The surface this antibody covers is mostly loop: a stretch that presents a glycine, a serine, a glutamate and a proline, with neighbouring loops and a few strand residues around it. It belongs to a fimbrial-type adhesion domain-containing protein from the Burkholderia cepacia complex.

Here is the target: MNVYATLSDVANQANEGTILSALPGSTSRGIGLQIYRQGSETPLHFGPDSAVKGNKNQWLAGTVTDASLSIPLVARYVKTAETFTPGSLDAGATFTFSYQ

And here is the starting antibody Fv: VH: QVQLQQSDAELVKPGASVKISCKASGYTFTDYEMHWAKQKPEQGLEWIGYIDPEDGETKYNEKFKGKATLTADKSSSTAYMQLNSLTSEDSAVYFCKRFLFGHWGQGTTLTVSS VL: DIQMTQSPASLSVSVGETVTITCRASENIELSLAWYQQKQGKSPQLLVYAADTLADGVPSRFSGSGSGTQYSLKINSLQSEDFGSYYCQHHYTEVYTFGGGTRLEIK

In silico complex, binder last:
């Protein structure tokens, strides 16, 4: 059984790019996050919160052949403005799985 | 420490095939994509494609479809690139690379000569 | 496919000068850009990824910047070991196009 995933940006449900939006209460400015599958050179693109087959920016997370599936991810900061304000960054993504 | 060791230079005739190897060490081979690039003498870099060693999935630059075939052997931690139907346009240095930490092999020089 | 237009193609400069190399993408690549340095006869070395993140061991005189379709690599106070070729490459999609390169030569 193949497990597909779509990440959705919690702070901006319309975001289909690669940079997570800061949630309210964040104090930093000019910084964002990109999420990579471990070992991939491409940041994950966000998509709609949907489990439909072929959902935009849906990716193969793995094949379930035992009781569990590990999905290693890496988050990296990116500078989104020429000047930035140091502080906290609160951001979130939801996973929506599709079993195909 | 991460190392990518490529096979030795090749001198081959037009029309032949060649298989270039890239042996990885110092990390878990199946966790990372292996990329390949071409560089003709005095010219820039061209991206050829990558292979995911875990499941064998490949992606190719359209320019190299049919020319290059990427494979990986998990047991020996070695990625391979086969180049088919060689012509003088295939004479170049070929690199393997891994994105994380920016590691590149030393390059394999291919000379296609009649 | 995303096309990468790199400029200048070559540059003659002196040690101690500040150099800027630019790379333009045919579409928004959202900071997903890497810079490589290649010294003659050697393999390329990663300098920057994600537009402005320095790879381990890269001197702070190197910096990356940009957004959208326009990106730059800046070298402050050029050192003798900085001469060579420089390439940008996007990593926004799974067709990883390189720029045409910039050859940096000593004046």
């Amino acid at each position: 059984m193949n497990v597909y995933a779509t990440l959705s940006d919690v702070a901006n449900q319309a975001n289909e790019g690669t940079i997570l939006s800061a949630l309210p209460g964040s104090t930093s400015r000019g910084i964002g996050l990109q999420i990579y599958r471990q070992g991939s050179e491409t940041p994950l693109h966000f998509g709609p919160d949907s489990a439909v087959k072929g959902n935009k920016n849906q990716w193969l997370a793995g094949t379930v052949t035992d009781a569990s599936l590990s999905i290693p991810l890496v988050a990296r900061y990116v500078k989104t403005a020429e000047t930035f304000t140091p502080g906290s960054l609160d951001a979130g993504a939801t996973f929506t799985f599709s079993y195909q | 420490q991460v190392q990518l060791q490529q096979s030795d230079a090749e001198l081959v005739k037009p029309g032949a095939s060649v298989k270039i190897s890239c042996k990885a060490s110092g990390y878990t081979f199946t966790d990372y994509e292996m990329h390949w690039a071409k560089q003709k003498p005095e010219q820039g870099l061209e991206w050829i494609g990558y292979i995911d060693p875990e499941d064998g999935e490949t992606k190719y630059n359209e320019k190299f479809k049919g020319k290059a075939t990427l494979t990986a052997d998990k047991s020996s931690s070695t990625a391979y690139m086969q180049l088919n139907s060689l012509t003088s346009e295939d004479s170049a240095v070929y690199f393997c690379k891994r994105f994380l930490f920016g590691h590149w092999g030393q390059g394999t020089t291919l000379t296609v000569s009649s | 496919d995303i096309q990468m237009t790199q400029s200048p193609a070559s540059l003659s400069v002196s040690v101690g000068e500040t150099v800027t190399i630019t790379c333009r993408a045919s579409e928004n690549i959202e900071l997903s850009l890497a810079w490589y340095q290649q010294k003659q006869g050697k393999s390329p070395q990663l300098l920057v990824y994600a537009a402005d993140t320095l790879a381990d061991g890269v001197p702070s005189r190197f910096s990356g910047s940009g957004s959208g379709t326009q990106y730059s690599l800046k070298i402050n106070s050029l050192q003798s070991e900085d001469f060579g070729s420089y390439y940008c490459q996007h990593h926004y999609t799974e067709v990883y196009t390189f720029g045409g390169g910039t050859r940096l030569e000593i004046k």

Numbering runs sequentially along each chain, without following an antibody scheme. All structures and binding effects here are computed, and none has been checked by experiment.

At the start, the target's Glu41 lies between the two antibody chains, forming a salt bridge with heavy-chain Lys97 and touching heavy-chain His35 and Phe99 and light-chain His91 and Tyr96. Heavy-chain CDR1 runs along the target's Gln38 to Ser40, while the light chain reaches Thr18, Gln34, His45 and Val78. We compare each mutant with the baseline, meaning the best design so far.

We begin in light-chain CDR1 with S32V. Ser32 hydrogen-bonds to the target's Gln34 and rests against Pro43. Affinity is expected to stay about the same, so the baseline stands. Valine keeps the Pro43 contact without the hydrogen bond, while light-chain Glu30 picks up the target's Ile19 and light-chain His91 gains a backbone bond to Thr42. These gains may offset the loss.

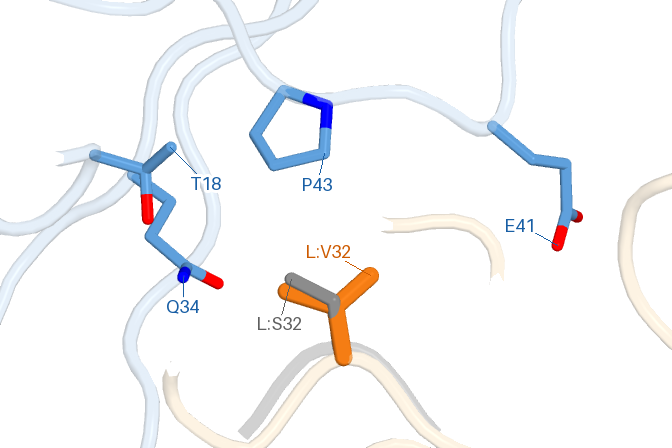
Light-chain S32V near target Thr18, Gln34, Glu41 and Pro43, with the old side chain gray, the new one orange and target residues blue. Throughout, dashed lines are the polar contacts of just the one model drawn; the text follows the consensus of the predictions, so the two can differ.

Light-chain S32A removes the hydroxyl from that same serine beside Gln34 and Pro43. This is expected to reduce affinity sharply, and we keep serine. The mutant has no reliable bound model. Since valine manages without a hydroxyl, alanine may simply offer too little side chain here.

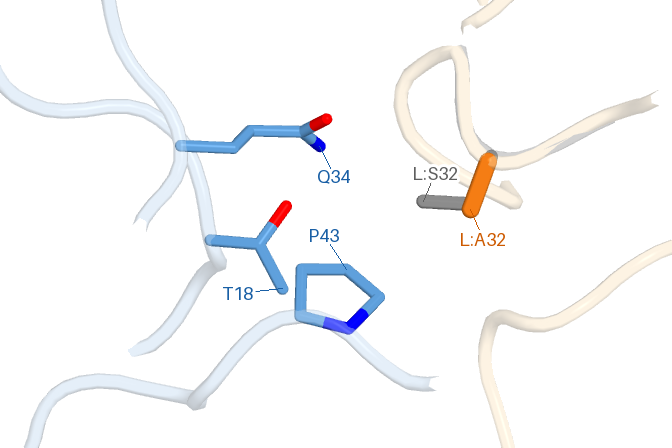
Light-chain S32A, overlaid on the baseline pose, with target Thr18, Gln34 and Pro43.

Light-chain S32T instead adds a methyl group to the serine touching Gln34 and Pro43. The mutation is expected to enhance affinity, and it joins the baseline. Threonine sits against Pro43 but lacks the Gln34 hydrogen bond. Combining valine's bulk with a polar group may suit this partly polar site, though the contacts alone do not explain the gain.

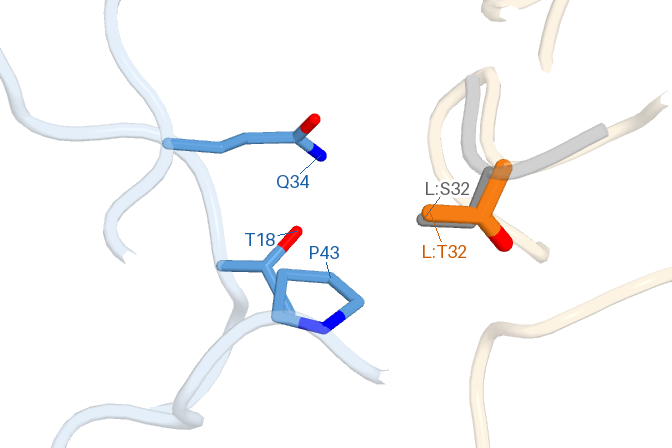
Light-chain S32T with target Thr18, Gln34 and Pro43.

Now take light-chain E30D+D52R. Glu30 touches the target's Gly17 and Ile19, hydrogen-bonds to both the side chain and backbone of Thr18, and uses its own backbone to bond to Gln34. Asp52, in CDR2, lies against the target's Lys79. The pair is expected to reduce affinity greatly and is dropped. No dependable pose emerges. Aspartate may fall short of Thr18, and arginine may repel Lys79, but we cannot separate the effects.

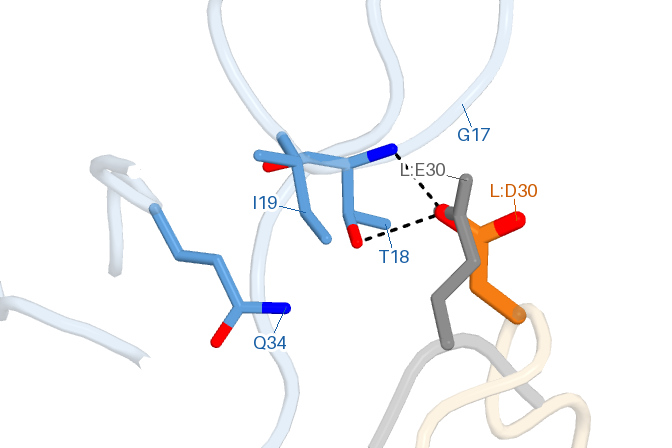
Light-chain E30D, from the double mutant, with target Gly17, Thr18, Ile19 and Gln34.

In light-chain CDR3 we have Y92H+E94S. Tyr92 packs against the target's Thr18 and His45, with a backbone hydrogen bond to His45, and Glu94 contacts Thr42. Here the mutations are expected to reduce affinity substantially, so neither stays. His92 retains only the His45 packing, and Ser94 hardly reaches Thr42. Light-chain Glu30 gains packing on Thr18, but heavy-chain His35 loses the target's Glu41. Smaller side chains probably thin out the interface, with either mutation possibly responsible.

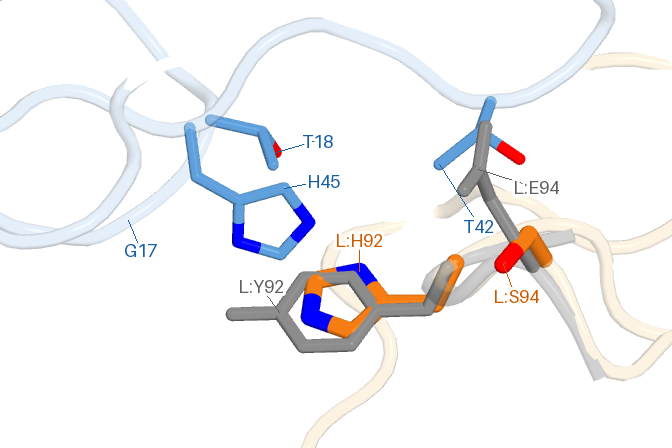
Light-chain Y92H+E94S with target Gly17, Thr18, Thr42 and His45.

Light-chain D52E lengthens the acid that lies against the target's Lys79. We expect essentially no change in affinity, and aspartate remains. The glutamate gives up that contact and approaches the target's Glu82, a like charge. That this costs so little suggests a forgiving position at the rim.

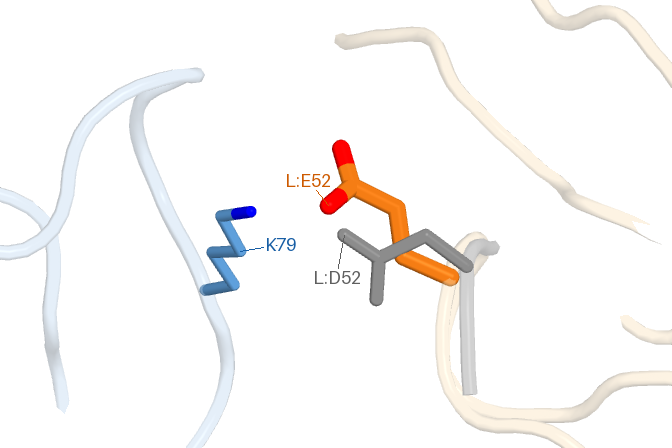
Light-chain D52E with target Lys79.

Light-chain H91D changes a CDR3 histidine that packs against the target's Glu41 and hydrogen-bonds to its backbone. It is expected to reduce affinity severely, leaving the baseline as it was. The complex cannot be modelled with confidence. A plausible reason is that a carboxylate at this particular spot both faces Glu41 and cannot donate a hydrogen bond.

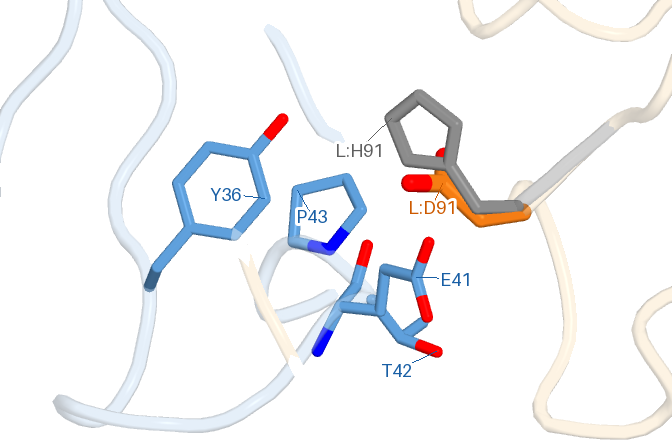
Light-chain H91D, overlaid on the baseline pose, with target Tyr36, Glu41, Thr42 and Pro43.

Over in heavy-chain CDR3, F99P replaces a ring that lies against the target's Ser40 and Glu41. Proline is expected to enhance affinity, and we carry it forward. It contacts Gly39 and Glu41, while heavy-chain Glu33 loses its bond to Ser40 and heavy-chain His35 loses contact with Glu41. The contacts therefore do not account for the improvement. Proline restricts the backbone, so it may hold the loop in a useful shape.

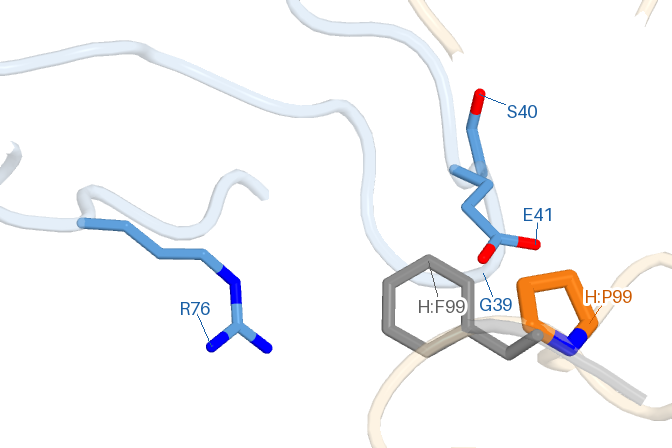
Heavy-chain F99P with target Gly39, Ser40, Glu41 and Arg76.

Next door is heavy-chain L100F, where leucine only grazes the target's Ser40, Glu41 and Arg76. Predicted affinity is about level, and leucine stays. Phenylalanine packs against all of these and Gly39, and its backbone bonds to Glu41. Heavy-chain Glu33 regains its Ser40 bond, and light-chain Tyr96 bonds to the backbone of Thr42. Notice that extra contacts need not bring a gain, perhaps because covering polar groups costs them their water.

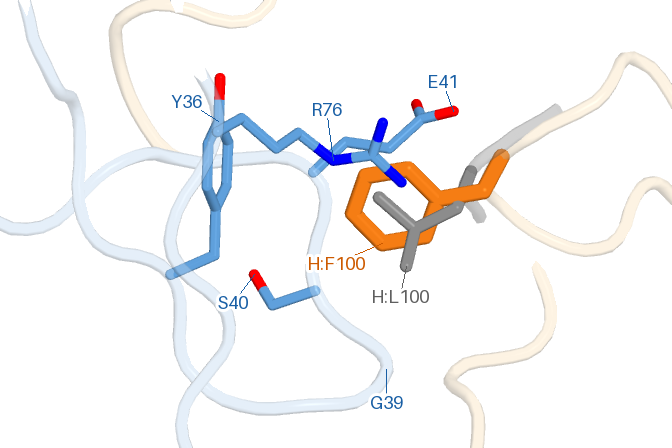
Heavy-chain L100F with target Tyr36, Gly39, Ser40, Glu41 and Arg76.

Heavy-chain L100M puts a flexible side chain in place of the same loosely touching leucine. This is expected to leave affinity much as it is, and it is not adopted. Methionine reaches the target's Tyr36, and light-chain Thr93 gains a backbone bond to Thr42. The position seems to accept several hydrophobic shapes.

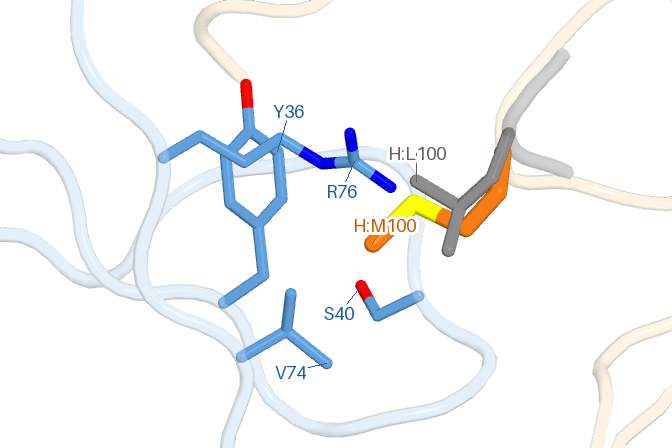
Heavy-chain L100M with target Tyr36, Ser40, Val74 and Arg76.

Consider heavy-chain E33Q+F101L. Glu33, in CDR1, lies against the target's Gly39 and Ser40 and bonds to Gly39 backbone to backbone, while Phe101, in CDR3, just brushes Arg76. No appreciable shift in affinity is expected, and the baseline holds. Gln33 preserves the glutamate's contacts, and Leu101 has no consistent partner. Elsewhere, heavy-chain Asp31 gains packing on Gln38 and light-chain Thr93 bonds to Thr42, while light-chain His91 loses its bond to Glu41. A backbone interaction needs no charged side chain, which may explain the tolerance.

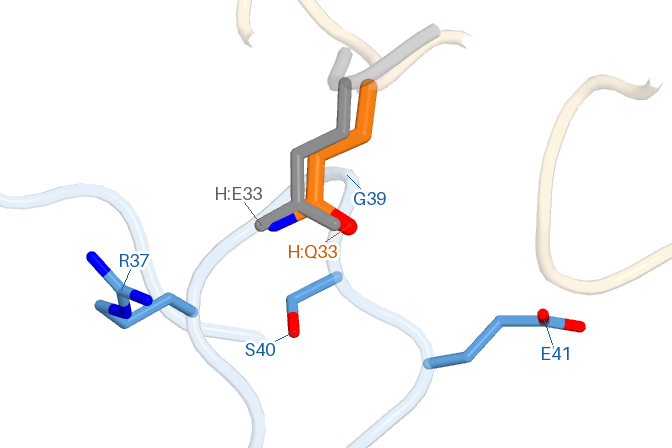
Heavy-chain E33Q, from the double mutant, with target Arg37, Gly39, Ser40 and Glu41.

Back in light-chain CDR3, we try H91S+Y96E. His91 touches the target's Glu41 and bonds to its backbone, and Tyr96 touches Glu41 and Thr42, hydrogen-bonding to the latter. Together the mutations are expected to enhance affinity, and both enter the baseline. Ser91 keeps the histidine's interactions and adds a backbone bond to Thr42. Glu96 loses Thr42 and packs against Glu41 despite their like charges. On the heavy chain, Asp31 packs against Gln38, Glu33 bonds to Ser40 and His35 returns to Glu41. Removing the rings may let the target loop settle in more closely, but neither mutation can be credited alone.

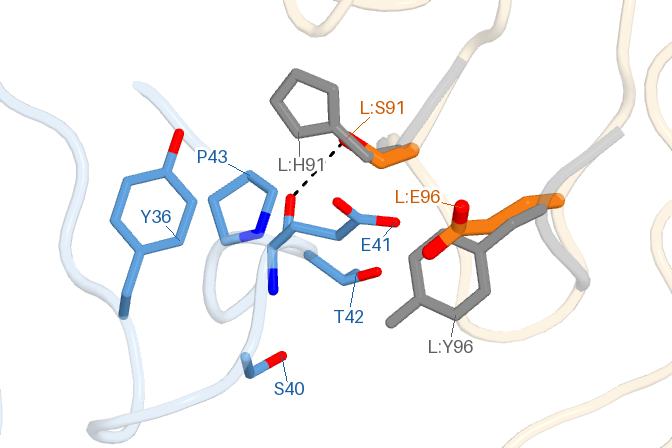
Light-chain H91S+Y96E with target Tyr36, Ser40, Glu41, Thr42 and Pro43.

Heavy-chain Y50H alters a CDR2 tyrosine in faint contact with the target's Arg37. Expected affinity barely moves, so tyrosine is retained. Histidine makes no lasting contact with the target, and presumably there was little to lose.

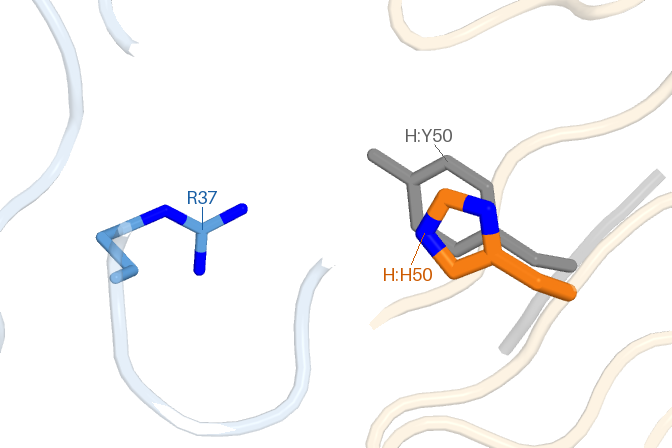
Heavy-chain Y50H with target Arg37.

Light-chain E30T acts on the glutamate that spans the target's Gly17 to Ile19 and bonds to Thr18 and Gln34. The mutation is expected to reduce affinity drastically and is set aside. There is no trustworthy pose to inspect. This time the position changes alone, which suggests that glutamate's reach, its charge or both are needed at the Thr18 loop.

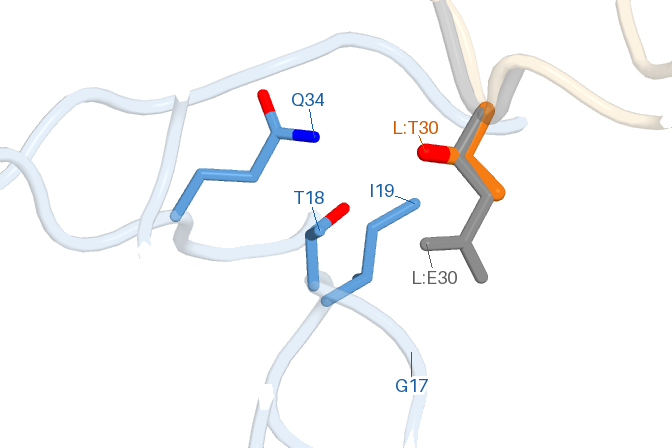
Light-chain E30T, overlaid on the baseline pose, with target Gly17, Thr18, Ile19 and Gln34.

Light-chain Y92G removes the side chain that lies against the target's Thr18 and His45. It is expected to reduce affinity, and we stay with tyrosine. The backbone hydrogen bond to His45 survives, but the packing is gone. The ring probably contributes in its own right, although glycine's flexibility could also carry a cost.

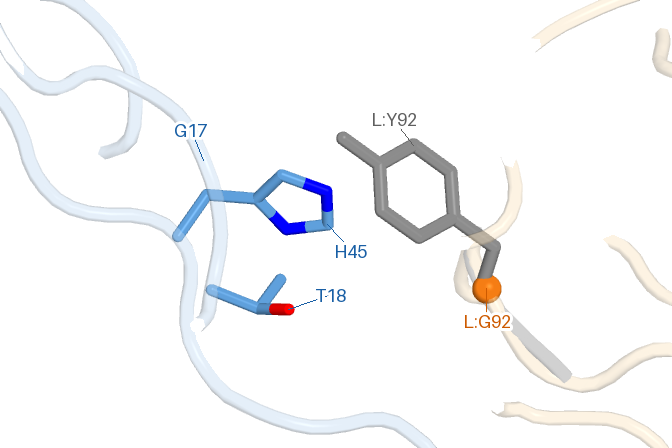
Light-chain Y92G with target Gly17, Thr18 and His45.

With light-chain E30F+T93Q, we change the glutamate bonded to the target's Thr18 and Gln34, and a CDR3 threonine whose backbone bonds to Thr42. This mutant is expected to reduce affinity by a wide margin and is not kept. Its placement on the target is uncertain. Phenylalanine cannot reproduce glutamate's side-chain hydrogen bonds, which fits the other results at position 30, but Gln93 may contribute too.

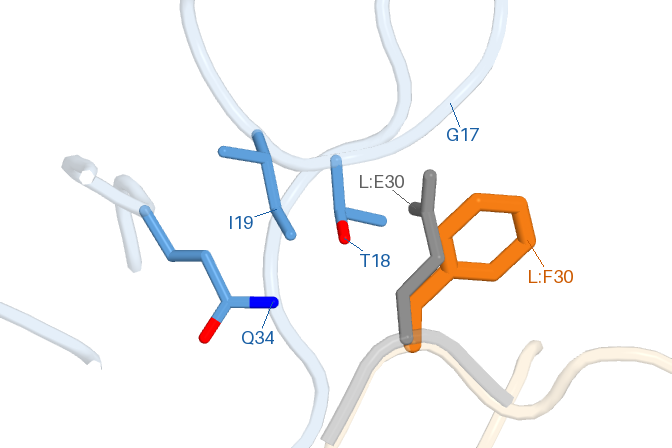
Light-chain E30F, from the double mutant, overlaid on the baseline pose with target Gly17, Thr18, Ile19 and Gln34.

Light-chain T32N replaces the threonine resting on the target's Pro43. Affinity is expected to be roughly unchanged, and threonine stays. Asparagine holds the Pro43 contact, though light-chain Glu30 loses its Ile19 contact and its backbone bond to Gln34. A modestly sized polar residue seems sufficient here.

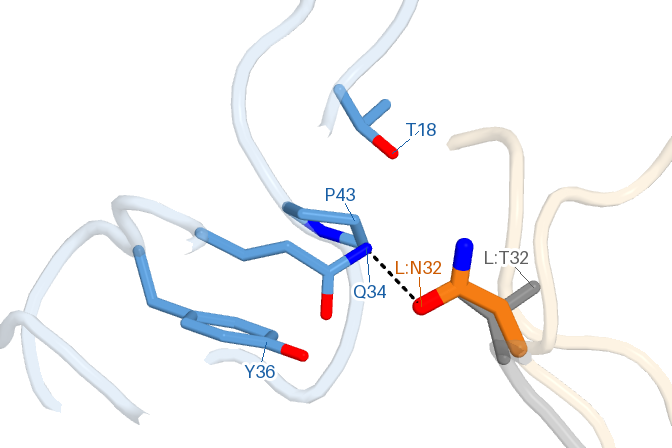
Light-chain T32N with target Thr18, Gln34, Tyr36 and Pro43.

The best design overall thus carries heavy-chain F99P and light-chain S32T+H91S+Y96E. Its interface is modelled with confidence, and it is expected to bind far more strongly than the starting antibody.

Its sequence is: VH: QVQLQQSDAELVKPGASVKISCKASGYTFTDYEMHWAKQKPEQGLEWIGYIDPEDGETKYNEKFKGKATLTADKSSSTAYMQLNSLTSEDSAVYFCKRPLFGHWGQGTTLTVSS VL: DIQMTQSPASLSVSVGETVTITCRASENIELTLAWYQQKQGKSPQLLVYAADTLADGVPSRFSGSGSGTQYSLKINSLQSEDFGSYYCQHSYTEVETFGGGTRLEIK

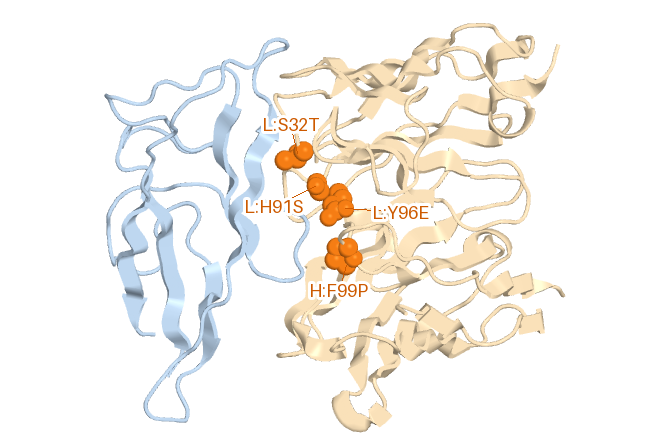
The whole final complex, with the target pale blue, the antibody pale orange and side chains that differ from the start as orange spheres.

So what does this target want? The predictions favor a close fit around its loop from Gln38 to Pro43, centred on Glu41. In the final model, heavy-chain Lys97 supplies a salt bridge to Glu41, and heavy-chain Glu33 bonds to Gly39 and Ser40 and pairs with Arg37. Lys97 is never varied, so its role rests on the structure alone. Around this loop, the preferred residues are proline at heavy-chain 99, a small polar residue such as threonine at light-chain 32, and serine at light-chain 91 together with glutamate at light-chain 96.

Beside that loop, the predictions favor glutamate at light-chain 30 for hydrogen bonding to the target's Thr18, and tyrosine at light-chain 92 to cover Thr18 and His45. Heavy-chain 50 and 100 and light-chain 52 tolerate the conservative single changes tried, without benefit. What the models advise against is replacing light-chain Glu30, stripping light-chain 32 to alanine or 92 to glycine, and putting aspartate at light-chain 91, facing the target's Glu41.